User: My target is a bacterial polymer-forming cytoskeletal protein, possibly just one domain of it, and my binder is an antibody Fv.

Target: MPKKTVVGEFEGNKFVLENTWLSGAKLFHGGELVASNSEQFALDKNKAIMSAKVMIGEVERLVEVFAYAIFTVKLQIRIDGKKIAGDKL

Starting design: VH: EVQLVESGGGLVQPGGSLRLSCATSGFTYKVSYTSWVRQPPGKALEWLGFIIQNPKRQTTEYSASVKGRFSISRDNSQSILYLQMNTLRAEDSATYYCARGNLEVRQLDYWGQGTSVTVSS VL: DIVMTQSPSSLAVSAGEKVTMSCKSSQSLLDINADLNSLAWYQQKPGQSPKLLIYWASNRASGVPDRFTGSGSGTDFTLTINGVQAEDLAVYYCKQDLGAYTFGGGTKLELK

Where is the site?

Advisor: It centers on the target's loop from Ala69 to Val73, with Phe41 and Leu43 toward the heavy chain and Trp21 and the N-terminus toward the light chain. Numbering runs sequentially along each chain, not by an antibody scheme. All structures here are predictions, and each binding outcome is computed from the modelled interface, not measured.

User: What happens with light A34Y and L36F?

Advisor: Predicted affinity decreases, so the start remains the working design. In CDR-L1, Ala34 contacts the target's Lys4, while tyrosine also reaches Pro2 and Lys3 and hydrogen bonds to Trp21. Light Phe36 keeps leucine's partners, target Pro2 and Trp21. Losses elsewhere, including heavy Val31 against target Phe41, may offset the gains.

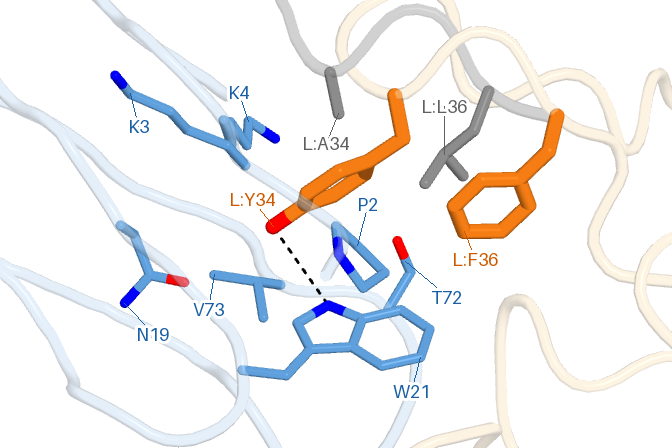
Light A34Y and L36F near target Pro2, Lys4 and Trp21, with old side chains gray, new ones orange and target residues blue. Only one of the repeated predictions is pictured each time, with dashes for its possible hydrogen bonds; the description keeps to bonds found in a majority of the models.

User: And heavy R57W with light A100F?

Advisor: The pair is predicted to be severely damaging and is dropped. Beforehand, heavy Arg57 grazes target Leu43 and light Ala100 rests against target Phe71. The variant has no reliable pose, so crowding by the new rings is only a guess.

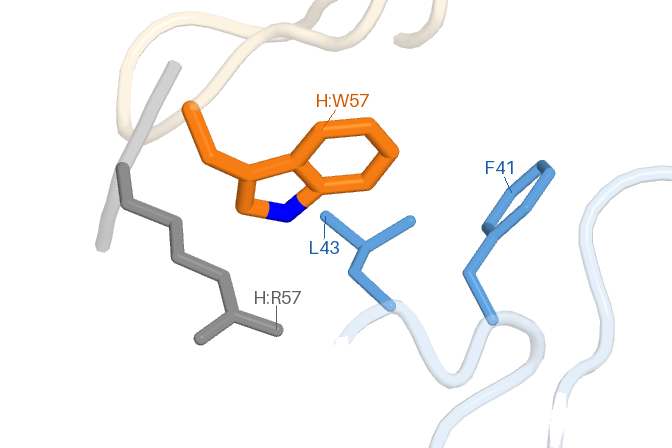
Heavy R57W beside target Phe41 and Leu43.

User: What about heavy Y33F and R106K with light S38R and L98I?

Advisor: This step comes out behind in the prediction and is not kept. Heavy Arg106 in CDR-H3 hydrogen bonds to the target backbone at Gln40, Ala69 and Ile70; lysine keeps only the contact with Trp21. Heavy residue 33 loses target Phe41. Light Arg38 gains target Trp21 and a bond to Phe71's backbone, while light residue 98 trades target Lys74 for Thr72. No single change can be blamed.

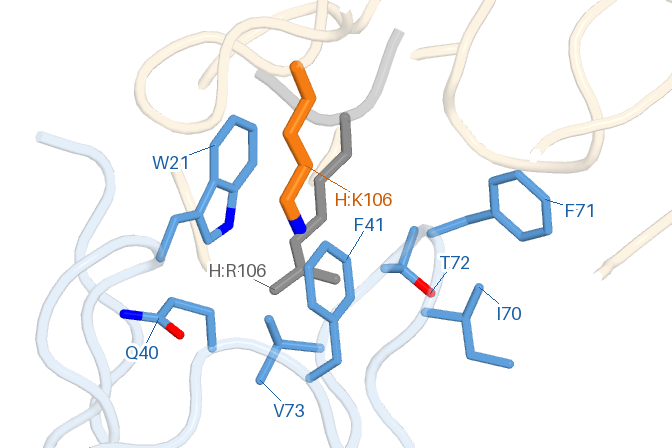
Heavy R106K among target Trp21, Gln40, Phe41 and Ile70.

User: How do heavy T59S and E104Q with light A34V and S38N fare?

Advisor: The variant is predicted to bind far more weakly and is discarded. The original residues meet target Leu43, Leu22, Lys4 and, faintly, Thr72, respectively. The changes look mild, but no trustworthy pose emerges to explain the loss.

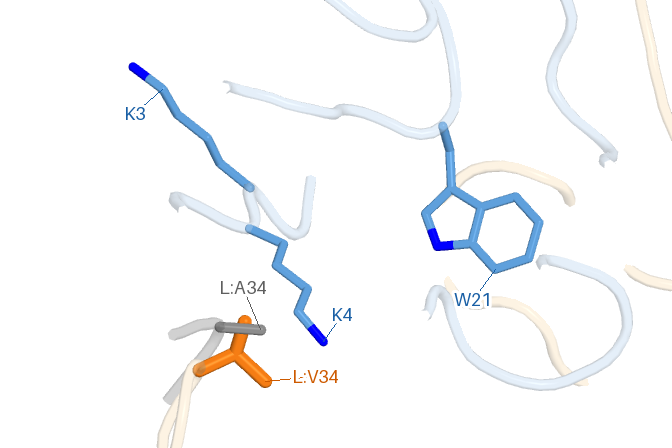
Light A34V near target Lys3, Lys4 and Trp21.

User: What of heavy V31I, K56L and T59V with light L36F?

Advisor: They are predicted to be tolerated, without a gain, so the working design stands. Heavy Ile31 adds target Gln40 to its Phe41 contact, heavy Leu56 just brushes target Glu39, and heavy Val59 meets target Leu43 as the similarly shaped threonine does. Light Phe36 retains target Trp21 but loses Pro2.

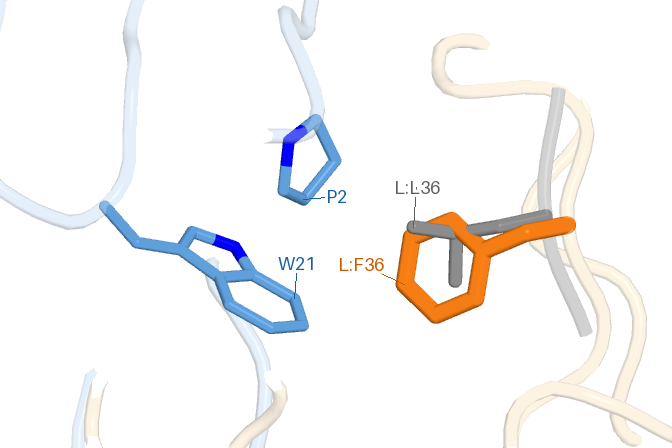
Light L36F beside target Pro2 and Trp21.

User: And light L36F with heavy I52F?

Advisor: Predicted affinity holds about level, and neither is adopted. Heavy Ile52 in CDR-H2 touches the target's hydrophobic Phe41, Leu43 and Ile70, whereas phenylalanine reaches only Phe41. A new hydrogen bond from heavy Asn54 to target Glu39 may compensate. Light Phe36 preserves leucine's contacts.

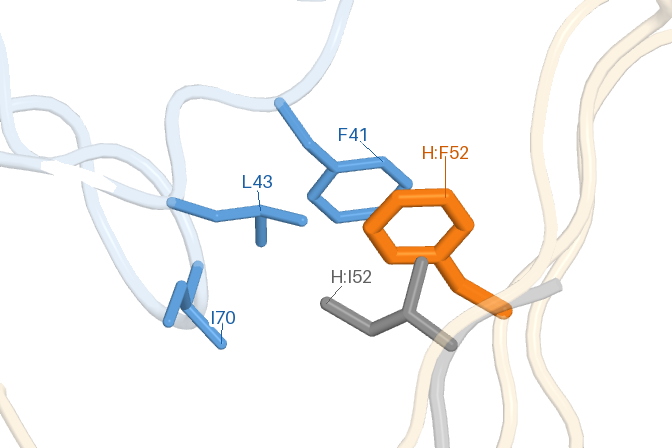
Heavy I52F against target Phe41, Leu43 and Ile70.

User: What do light S38Y and D97S do?

Advisor: Predicted affinity increases, and both enter the working design. Light Ser38 hardly reaches target Thr72, while tyrosine lies against both Thr72 and Trp21. Light residue 97 loses its backbone hydrogen bond to target Thr72, keeping only glancing contact. The ring plausibly fills spare room, though neither change is tested alone.

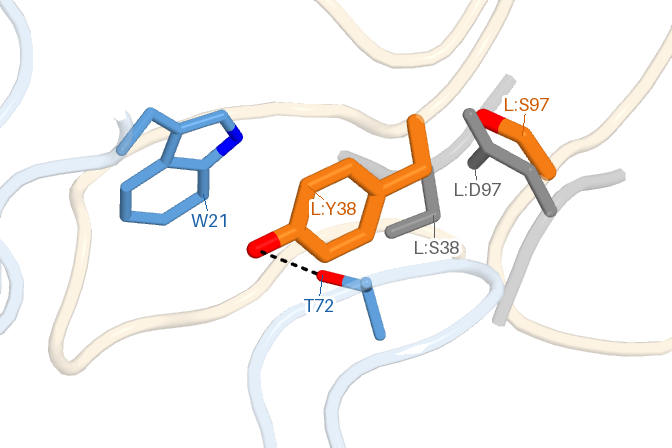
Light S38Y and D97S near target Trp21 and Thr72.

User: From there, heavy I52L and light D31P?

Advisor: They come out far behind in the prediction and are dropped. In the working design, heavy Ile52 contacts target Phe41 and Leu43, and light Asp31 forms a salt bridge with target Lys4. Proline removes that charge and restricts the backbone, but without a dependable pose the cause stays uncertain.

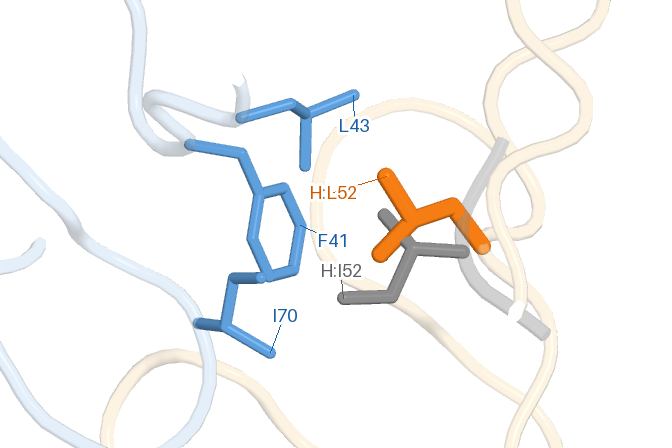
Heavy I52L, overlaid on the earlier design's pose, near target Phe41, Leu43 and Ile70.

User: How about heavy E104L and R106V?

Advisor: This step is predicted to be tolerated, leaving the working design unchanged. Heavy Leu104 keeps target Leu22 and adds Met1. Heavy Val106 gives up arginine's contact with target Trp21 and its bonds to the Gln40 and Ile70 backbone, while heavy Tyr33 picks up a bond to that same Ile70. Arginine therefore seems replaceable here.

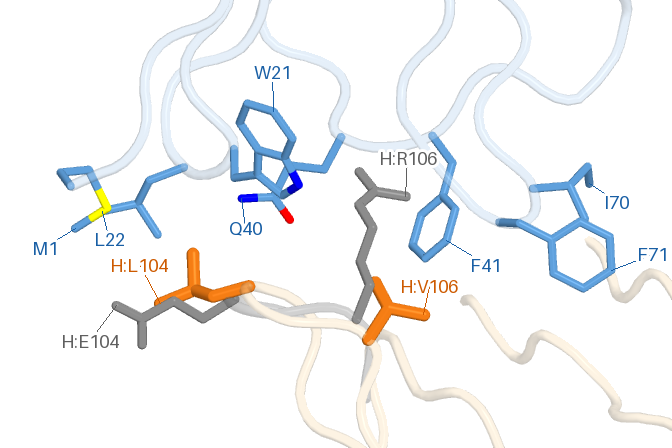
Heavy R106V and E104L among target Met1, Trp21, Leu22 and Phe71.

User: And heavy I52A with light D31E?

Advisor: Predicted affinity decreases sharply, so neither is kept. Heavy Ala52 holds target Phe41 but loses Leu43. Light Glu31 preserves the salt bridge to target Lys4 without aspartate's close packing. Light Asn33 also loses its backbone bond to target Thr5, and heavy Phe50 leaves target Phe71. The longer acid may displace CDR-L1, although its effect is not isolated.

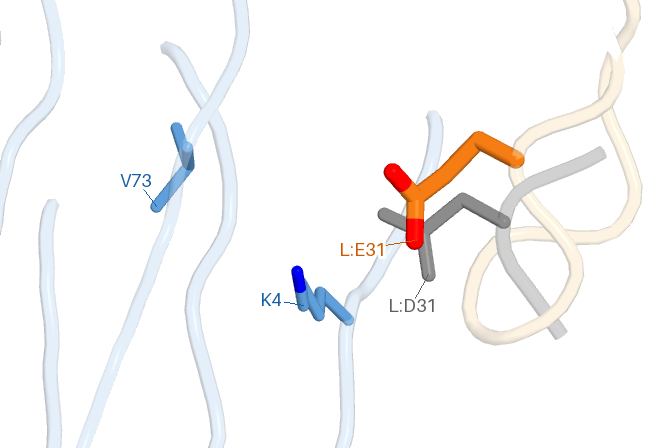
Light D31E near target Lys4 and Val73.

User: What happens with heavy G101R and R106Y?

Advisor: The pair is predicted to be advantageous and joins the working design. Heavy Gly101 has no consistent target contact, but arginine hydrogen bonds to the backbone of target Phe71. Heavy Tyr106 keeps target Trp21 while losing the old arginine's backbone bonds. CDR-H3 may benefit from dividing the work between a hydrogen bond donor and a ring.

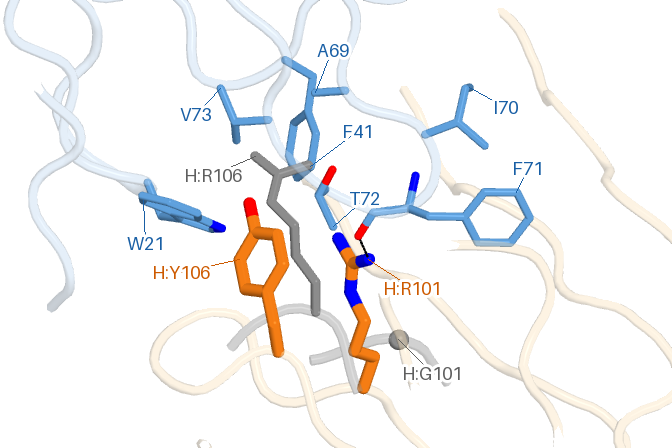
Heavy R106Y and G101R beside target Trp21, Ile70 and Phe71.

User: Then heavy R101N and light G99P?

Advisor: This variant is predicted to bind more weakly and is set aside. Heavy Asn101 loses the bond to target Phe71, probably being too short, and heavy Tyr33 shifts from target Phe41 to Ile70. Light residue 99 only skims target Phe71 either way, though proline could alter its loop.

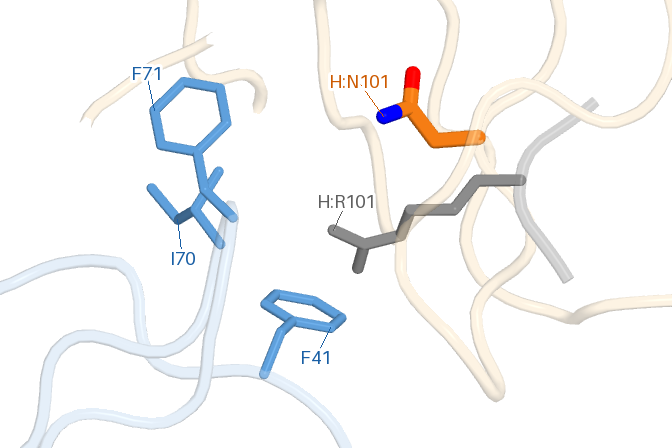
Heavy R101N near target Phe41, Ile70 and Phe71.

User: What about heavy V31I and Y33I?

Advisor: They come out about even in the prediction and are not carried forward. Both positions still contact target Phe41, so an aliphatic side chain seems adequate there. Heavy Tyr33's bond to the backbone of target Ala69 disappears, and heavy Arg101 switches its backbone bond from target Phe71 to Ile70.

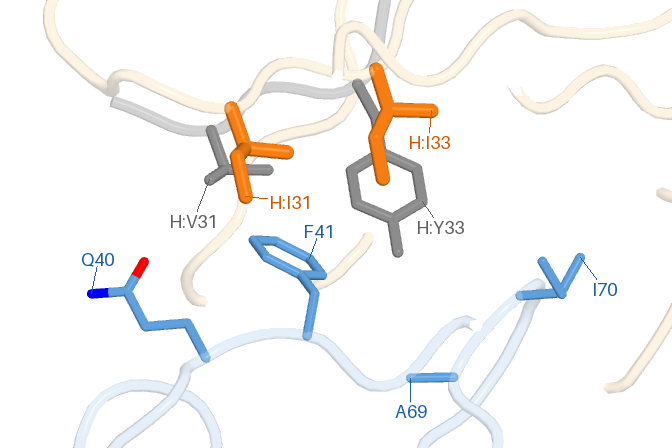
Heavy Y33I and V31I around target Phe41, Ala69 and Ile70.

User: And heavy Y33V with R101L?

Advisor: These are predicted to be damaging, so the working design stays. Heavy Val33 still meets target Phe41, and heavy Leu101 brushes it, but the bonds to the target backbone at Ala69 and Phe71 are gone. Since isoleucine at heavy 33 is tolerated in the previous step, losing the arginine is the likelier cause.

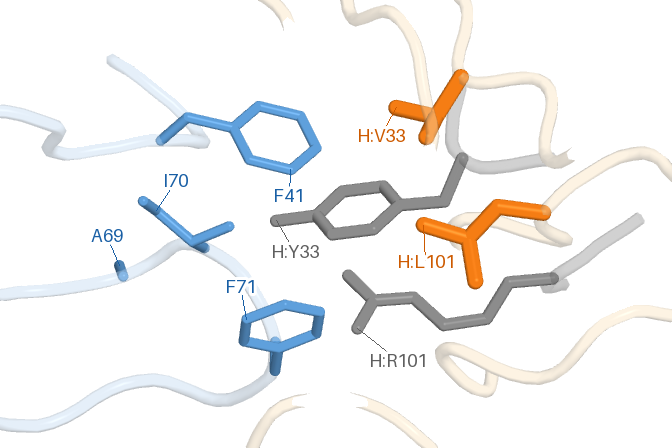
Heavy Y33V and R101L near target Phe41, Ala69 and Phe71.

User: How do heavy L103P and E104Y with light D31A and L98Y do?

Advisor: Predicted affinity decreases greatly, and all are dropped. Beforehand, heavy Leu103 contacts target Phe41 and light Asp31 pairs with target Lys4, while the other two make only faint contacts. Alanine cannot form that salt bridge and proline may distort CDR-H3, but no reliable pose confirms either idea.

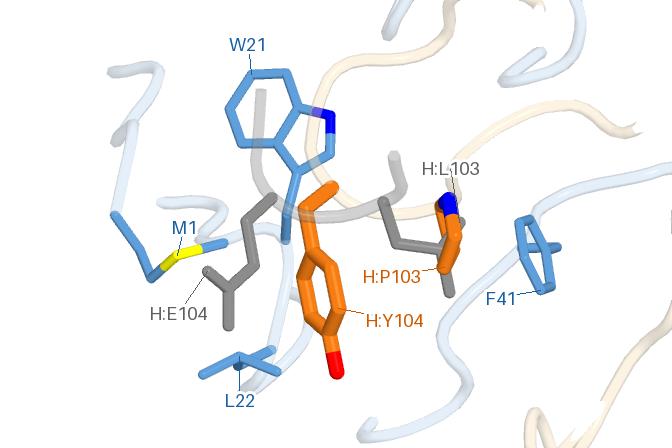
Heavy E104Y and L103P near target Met1, Trp21, Leu22 and Phe41.

User: What of heavy V31W with light L36Y, G99F and A100I?

Advisor: The step falls far behind in the prediction and is rejected. The larger side chains keep the same target partners: Phe41 for heavy 31, Pro2 for light 36, and Phe71 for light 99 and 100. The contacts do not explain the loss; strain from added bulk is one possibility.

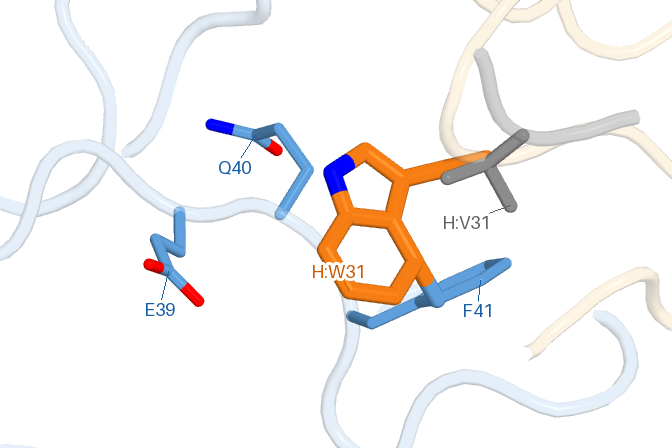
Heavy V31W beside target Glu39, Gln40 and Phe41.

User: And heavy F50Y, I52A, Q58E and V105I?

Advisor: This variant is predicted to bind more tightly and becomes the working design. Heavy Tyr50 keeps the ring against target Ile70 and Phe71 and adds a hydrogen bond to Tyr68. Heavy Ala52 settles against target Leu43, which isoleucine only grazes, and heavy Tyr33 and Asn54 reach it too, perhaps using the freed space. Heavy Arg101 loses its bond to target Phe71. Heavy 58 and 105 make no lasting contact before or after. Credit cannot be separated, and I52A also appears in an earlier, strongly damaging pair.

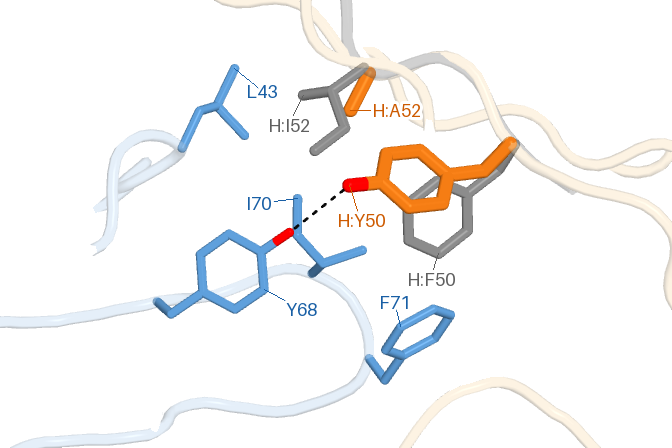
Heavy F50Y and I52A, with the old binder overlaid on the new pose, near target Leu43, Tyr68, Ile70 and Phe71.

User: Which design is best overall?

Advisor: That one, which comes out far ahead of the start, with a confidently predicted interface. It carries light S38Y and D97S and heavy F50Y, I52A, Q58E, G101R, V105I and R106Y.

Final design: VH: EVQLVESGGGLVQPGGSLRLSCATSGFTYKVSYTSWVRQPPGKALEWLGYIAQNPKRETTEYSASVKGRFSISRDNSQSILYLQMNTLRAEDSATYYCARRNLEIYQLDYWGQGTSVTVSS VL: DIVMTQSPSSLAVSAGEKVTMSCKSSQSLLDINADLNYLAWYQQKPGQSPKLLIYWASNRASGVPDRFTGSGSGTDFTLTINGVQAEDLAVYYCKQSLGAYTFGGGTKLELK

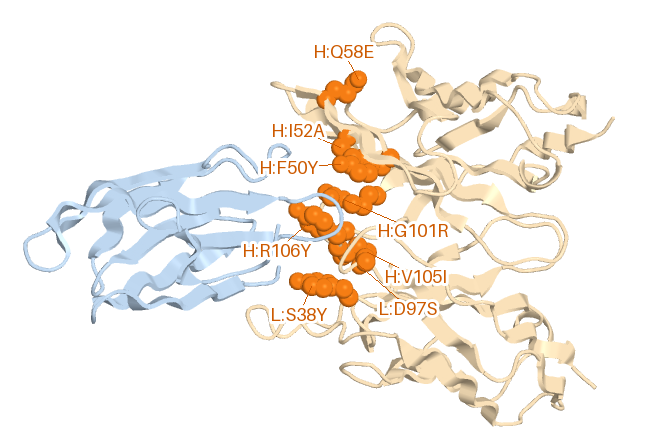
The whole final complex, with the target pale blue, the binder pale orange and side chains that differ from the start as orange spheres.

User: So what does this target want from a binder?

Advisor: The predictions favor surrounding its Ala69 to Val73 loop with aromatic rings and hydrogen bond donors. Tyrosines at heavy 50, heavy 106 and light 38 lie against that loop, while the long heavy Arg101 bonds to its backbone, finally at Ala69 and Ile70. Heavy Trp47 and light Ala100 and Tyr101 help enclose target Phe71.

On one flank, they favor hydrophobic contact with target Phe41 and Leu43 from heavy 31, 33 and 52, bordered by salt bridges from heavy Lys56 and Arg57 to target Glu39 and Asp44. On the other, they favor light Asp31 opposite target Lys4, with light Asn33 pairing its backbone with target Thr5.

They disfavor replacing light Asp31, putting asparagine or leucine at heavy 101, and enlarging light Ala34 or Ala100, although each of these warnings rests on steps with several changes at once.